# Swaps in a nanobody against an arsenate reductase family protein

The target is a small protein of the arsenate reductase family. The site considered here spans helices and neighboring loops, and mixes charged, polar and hydrophobic side chains.

Target sequence: MYDFYEYPKCSTCRKAKATLDNLDIDYKAIDIKLNPPTAEQFEKWFEEVPVKKFFNTSGLVYREMGLKDKLADLNEHEAAELLASNGMLVKRPLMVKDNKIVLIGFKEEAYQALAQ

Starting binder, a 125-residue nanobody (VHH): QVQLVETGGGLVQAGGSLRLSCAASGRTFSRYKIAWFRQAPGTEREFVALIWSVGIAMYADSVKGRFVISRDNDKNMAYLQMNSLKSEDTAIYYCGAVKKVPQGLDLKEEDVDYWGQGTQVTVSS

Structure prediction before any mutation:
Amino acid sequence: MYDFYEYPKCSTCRKAKATLDNLDIDYKAIDIKLNPPTAEQFEKWFEEVPVKKFFNTSGLVYREMGLKDKLADLNEHEAAELLASNGMLVKRPLMVKDNKIVLIGFKEEAYQALAQ
Amino acid sequence: QVQLVETGGGLVQAGGSLRLSCAASGRTFSRYKIAWFRQAPGTEREFVALIWSVGIAMYADSVKGRFVISRDNDKNMAYLQMNSLKSEDTAIYYCGAVKKVPQGLDLKEEDVDYWGQGTQVTVSS
Repeated sequence: MYDFYEYPKCSTCRKAKATLDNLDIDYKAIDIKLNPPTAEQFEKWFEEVPVKKFFNTSGLVYREMGLKDKLADLNEHEAAELLASNGMLVKRPLMVKDNKIVLIGFKEEAYQALAQ
Repeated sequence: QVQLVETGGGLVQAGGSLRLSCAASGRTFSRYKIAWFRQAPGTEREFVALIWSVGIAMYADSVKGRFVISRDNDKNMAYLQMNSLKSEDTAIYYCGAVKKVPQGLDLKEEDVDYWGQGTQVTVSS
């Protein structure tokens, strides 16, 4: 069973959710604004996925904080704390299984492949 | 250990501005996030603003757009520029050093590792 981190008002997340439903894939929807992943979860995921992949670089919060110019100065511990502190900084949707990142963002082909 | 001293408090007319300073002693200032809290009479200390070691700023909704937090790691200083002050901003303002920020930026008094003594800000109407 997958954990599906979404922002419910995001059209991309709605599209991804509809794709999961059409594929009959079991998931638990988690509102990323209300319940972002913990810093400990991000630190675990950083072992396999580059830190910057988790940031919603097109988001208003990312731009308001000026993160483009500061991201390289963050160590992984600080980056994990920052992402956990504000779920609107986190790229969505996220597909997680057994506390491992399966997919970041939505690509229909990647979601269709989950049914294999 | 970190010692913190706030300065810059005082009396100001509504609509006016004040700049608070937080001077830190100790060699590890750059390792801490710096927070400002405030406490009005009969209330708990409430979060105002946080600045990360690398200069990333976060604000309480009640002050967003009016207050600006900054820091100078070379001088071991943090600052809170308070603009467009309202009577509701009247409080004792505290700076604090924070090692670890909680999930969801629900920063509480107990999350602060070291406190300053506070400085009074009074906004008259």

All structures and binding changes here are computed, not measured. Numbering runs sequentially along each chain and follows no antibody scheme. Each mutant is made from, and compared with, the incumbent, meaning the best design so far.

## V54L/G104S

Modelling V54L/G104S suggests poorer binding to the target. The swaps enlarge a hydrophobic side chain in CDR2 and replace a flexible glycine in CDR3. Neither the starting design nor the mutant can be placed reliably on the target, so contacts offer no explanation.

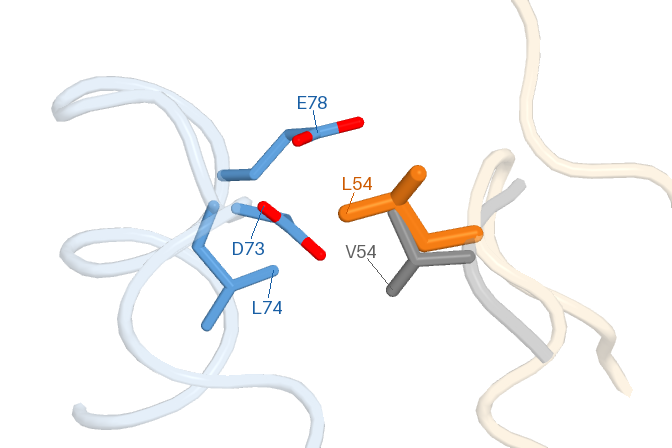
V54L near target Asp73, Leu74 and Glu78, with the old side chain gray, the new one orange and target residues blue. Only one of the repeated predictions is pictured each time, with dashes for its possible hydrogen bonds; a bond that most other predictions lack is treated as absent in the text.

## I56V

Predicted binding for I56V is about the same. Valine keeps this CDR2 residue branched and hydrophobic while removing a carbon. The pose stays uncertain, and the swap is not kept.

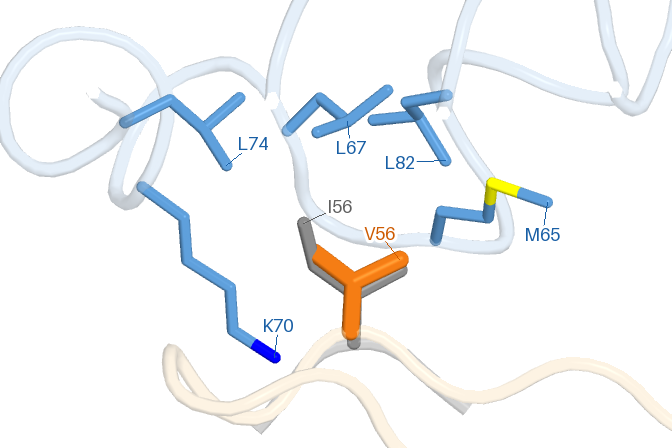
I56V with target Met65, Leu67, Lys70, Leu74 and Leu82.

## Q103S

Against the incumbent, Q103S is predicted to bind worse. Serine shortens the reach of a polar CDR3 side chain, but without a dependable pose no lost partner can be identified.

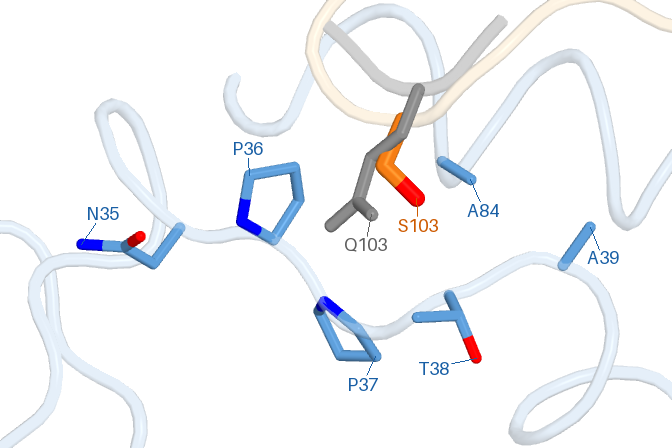
Q103S with target Pro36, Thr38 and Ala84.

## G55A/I56T

G55A/I56T is predicted to be unfavorable for binding. Alanine restricts the CDR2 backbone, and threonine makes the next position smaller and more polar. Either could matter, and the structures are too uncertain to decide.

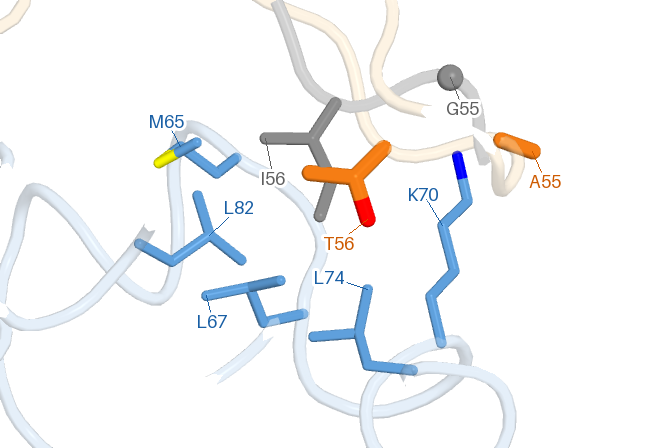
G55A/I56T with target Leu67, Lys70 and Leu74.

## L105Y

Bearing L105Y, the binder is expected to bind less strongly. A CDR3 leucine becomes a larger aromatic residue with a hydroxyl, though no trustworthy contacts show why that hurts.

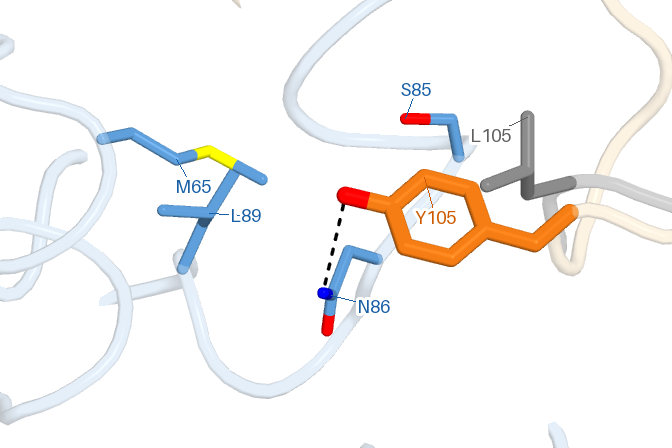
L105Y with target Met65, Ser85, Asn86 and Leu89.

## I56T/L105N

The computed result for I56T/L105N is weaker binding. Both swaps trade hydrophobic side chains for polar ones. Lost nonpolar surface is a possible cause, but the binder's placement is unresolved.

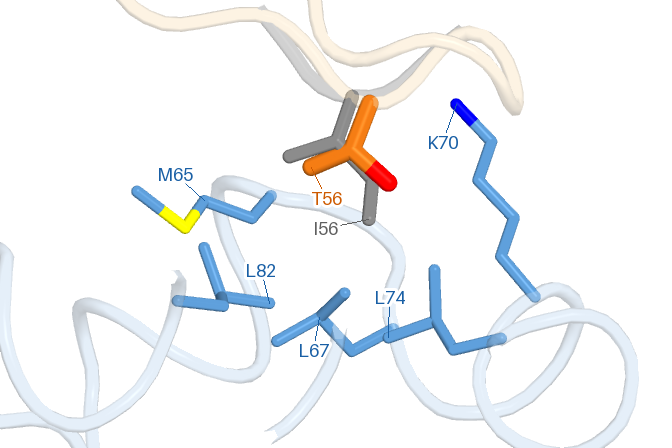
I56T with target Met65, Leu67, Leu74 and Leu82.

## K33H/Q103M

Modelling K33H/Q103M points to poorer binding. CDR1 loses a dependable positive charge and CDR3 loses an amide. No reliable pose is available to separate their effects.

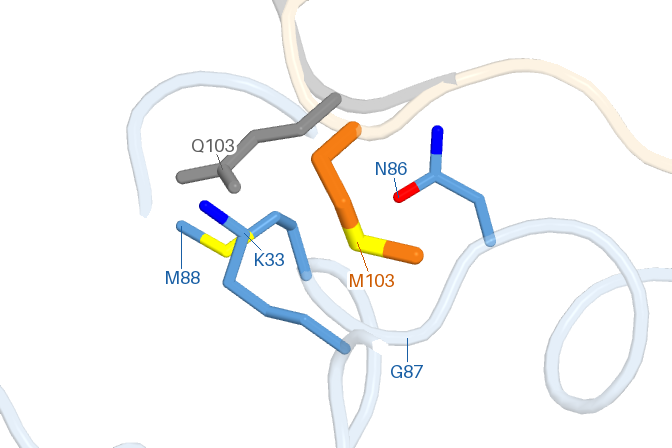
Q103M near target Lys33, Asn86 and Met88, with the old binder laid onto the new pose.

## K100H/Q103Y

The predicted change in binding for K100H/Q103Y is a decrease. Rings replace two flexible CDR3 side chains, with unknown consequences for contacts because the pose is doubtful.

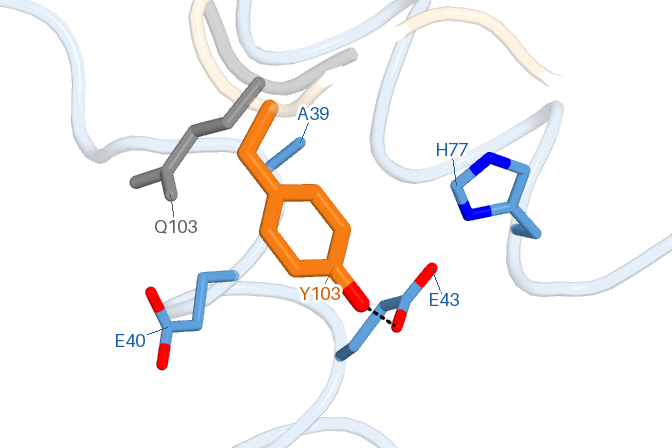
Q103Y near target Glu40, Glu43 and His77, with the old binder laid onto the new pose.

## W52Q/K100H

Compared with the incumbent, W52Q/K100H comes out worse in predicted binding. It removes a large aromatic ring from CDR2 and a lysine from CDR3. Again, the modelled complex is too uncertain to explain the result.

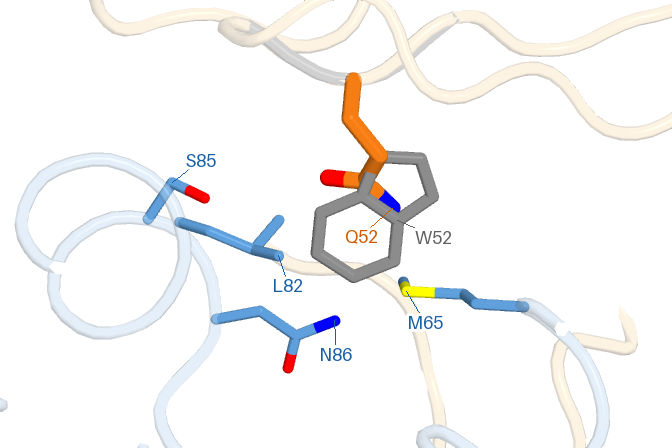
W52Q near target Met65, Leu82 and Ser85, with the old binder laid onto the new pose.

## V54D/G55W

V54D/G55W is unfavorable for modelled binding. It puts a negative charge and a bulky ring side by side in CDR2, and neither has contacts that can be trusted. The starting design remains the incumbent.

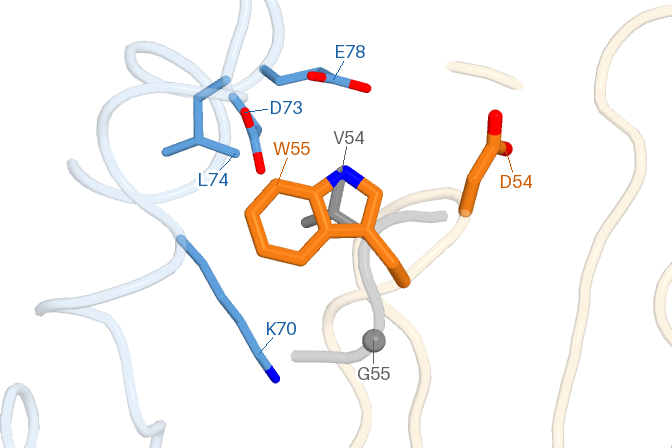
V54D/G55W with target Lys70, Asp73, Leu74 and Glu78.

## W52Y

Bearing W52Y, the binder is predicted to bind more strongly, and it now takes a well-defined pose. In CDR2, Tyr52 rests against target Glu78 and hydrogen-bonds to target Glu81, both helical residues. Tyrosine keeps an aromatic face and adds a hydroxyl, which plausibly suits this acidic surface, although the tryptophan's contacts are unknown. The swap is carried forward.

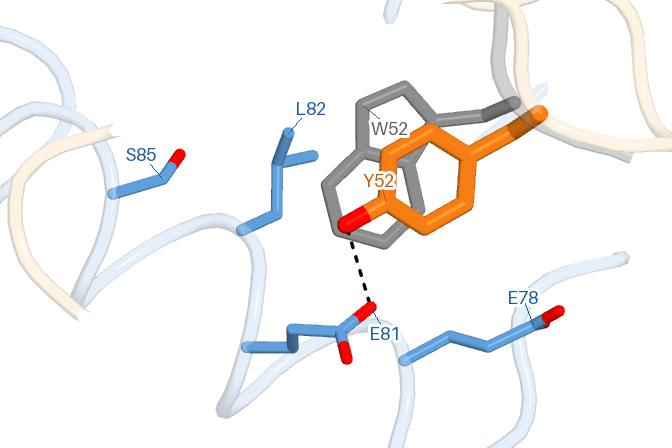
W52Y with target Glu78, Glu81, Leu82 and Ser85.

## L107M

The computed result for L107M is tighter binding. Neither leucine nor methionine at this CDR3 position touches the target consistently, so contacts do not explain the gain. The mutant becomes the incumbent.

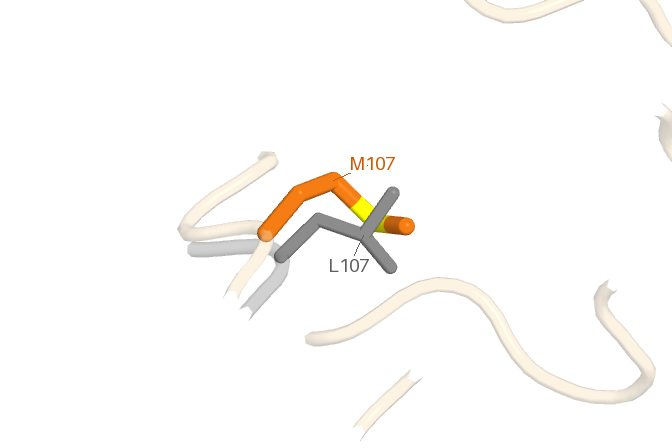
L107M, with no target residue close enough to be drawn.

## K99S/G104N

Modelling K99S/G104N suggests far better binding. In CDR3, position 99 only grazes target Glu81, whether as lysine or serine. Asn104 retains the glycine's backbone-to-backbone hydrogen bond with target Ala84, adds a hydrogen bond to the backbone of target Leu34, and lies against target Pro36.

This added hold on the target loop is a plausible source of the gain, but the swaps arrive together and neither can take sole credit. Both are kept.

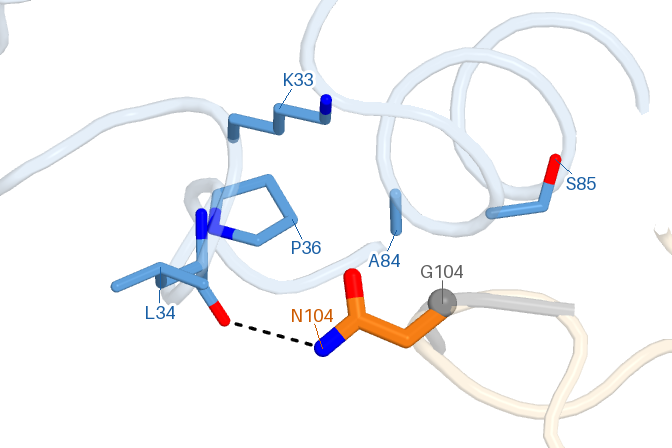
G104N with target Leu34, Pro36 and Ala84.

## Y52V/S99F

The predicted change in binding for Y52V/S99F is a large decrease, and the pose becomes unreliable. Valine lacks the ring and hydroxyl that Tyr52 presents to target Glu78 and Glu81, while phenylalanine may crowd the space near that same Glu81. Either could be responsible, and both are dropped.

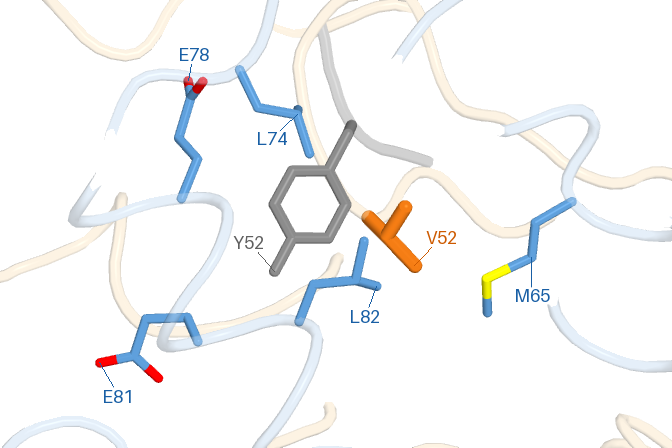
Y52V with target Glu78, Glu81 and Leu82.

## K33S/G55K

Against the incumbent, K33S/G55K is predicted to bind far worse. Beforehand, binder Lys33 forms a salt bridge with target Glu81, and the backbone of binder Gly55 hydrogen-bonds to target Lys70. The mutant sits differently, and neither new residue keeps a stable contact. Losing the charge pair, or bringing a lysine near target Lys70, could each disfavor the earlier pose. The incumbent stays.

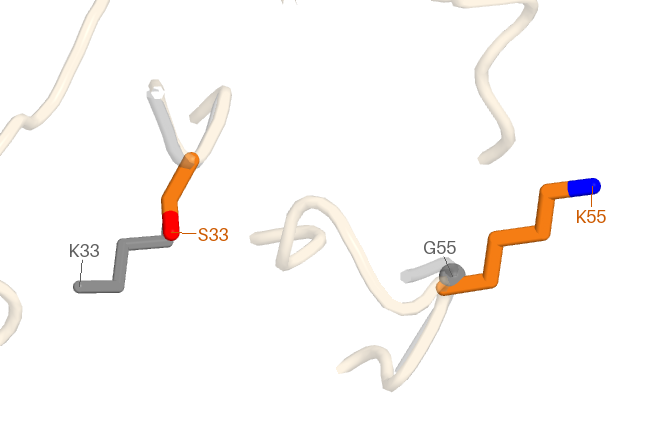
K33S/G55K, with the old binder laid onto the new pose and no target residue near enough to draw.

## N104V

N104V is predicted to be unfavorable for binding. Valine preserves the packing against target Pro36 and the backbone bond with target Ala84, but loses the hydrogen bond to the backbone of target Leu34. This suggests that the amide contributes something that nonpolar bulk cannot supply. Asn104 is retained.

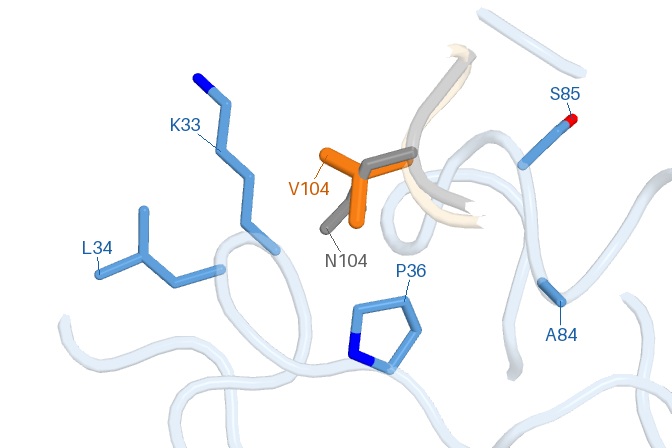
N104V with target Leu34, Pro36 and Ala84.

## M58Q/E110S

Bearing M58Q/E110S, the binder is expected to bind more strongly. In CDR2, Gln58 lies against target Met65 and Leu82 as the methionine does, and adds a hydrogen bond to target Ser85. Position 110 in CDR3 has no lasting target contact in either form.

Elsewhere, binder Tyr52 loses its hydrogen bond to target Glu81, Ile56 its packing with target Met65, and Gln103 its packing with target Thr38. The new bond may outweigh these losses, or removing a negative charge may help indirectly. Both swaps are carried forward.

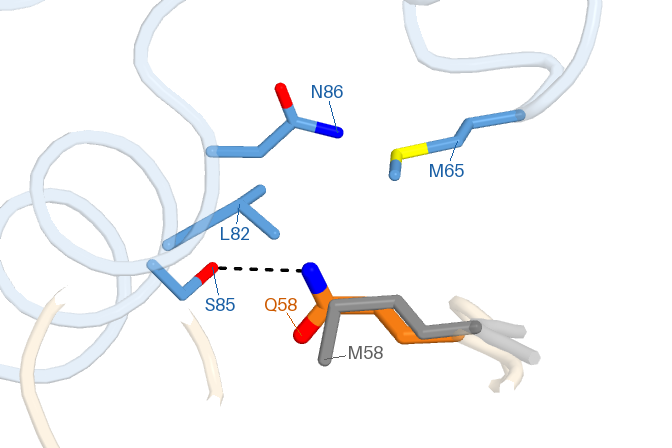
M58Q with target Met65, Leu82, Ser85 and Asn86.

## K33F

The computed result for K33F is much weaker binding. Phenylalanine cannot replace the salt bridge from binder Lys33 to target Glu81, and the mutant has no dependable pose. This single swap supports the inference that the charge pair anchors the interface, in line with the double mutants carrying histidine or serine here. The lysine stays.

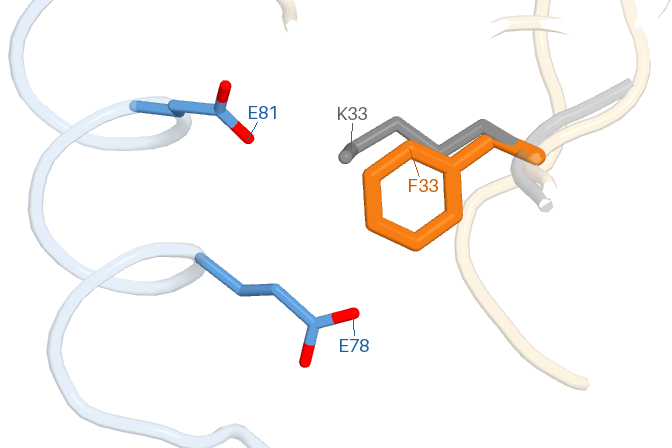
K33F near target Glu78 and Glu81, with the mutant laid onto the earlier design's pose.

## W52Y/M58Q/K99S/G104N/L107M/E110S

The best design overall carries these six swaps. It has a confidently modelled interface and is predicted to bind far better than the start.

Final sequence: QVQLVETGGGLVQAGGSLRLSCAASGRTFSRYKIAWFRQAPGTEREFVALIYSVGIAQYADSVKGRFVISRDNDKNMAYLQMNSLKSEDTAIYYCGAVSKVPQNLDMKESDVDYWGQGTQVTVSS

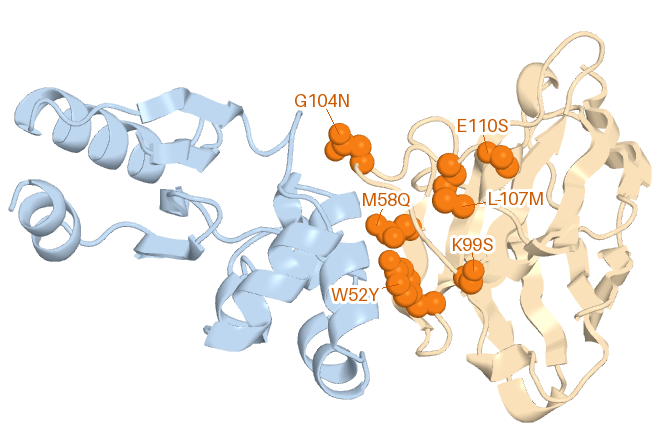
The whole final complex, with the target pale blue, the binder pale orange and side chains that differ from the start as orange spheres.

The predictions favor a positive side chain at binder position 33, where lysine pairs with target Glu81, and tyrosine at 52, lying against target Glu78 and Leu82. Because the final design lacks the tyrosine's hydrogen bond, the fit of its ring may matter more than that bond.

The rest of the CDR2 contact is largely packing. Binder Val54 meets target Asp73 and Leu74, Ile56 covers target Leu67, Lys70, Leu74 and Leu82, and the backbone of Gly55 bonds to target Lys70. Glutamine at 58 combines packing with a hydrogen bond to target Ser85.

In CDR3, the favored design presents amides to the target's loop backbone: Gln103 bonds to target Pro36, Asn104 bonds to target Leu34, and both rest against the proline. The backbones of binder Val101, Asn104 and Leu105 bond to target Glu81, Ala84 and Ser85, respectively.

Single swaps argue against phenylalanine at binder position 33, serine at 103, valine at 104 and tyrosine at 105. The predictions also disfavor nonaromatic residues at 52, replacing Gly55, threonine at 56 and phenylalanine at 99, though that evidence comes only from paired swaps.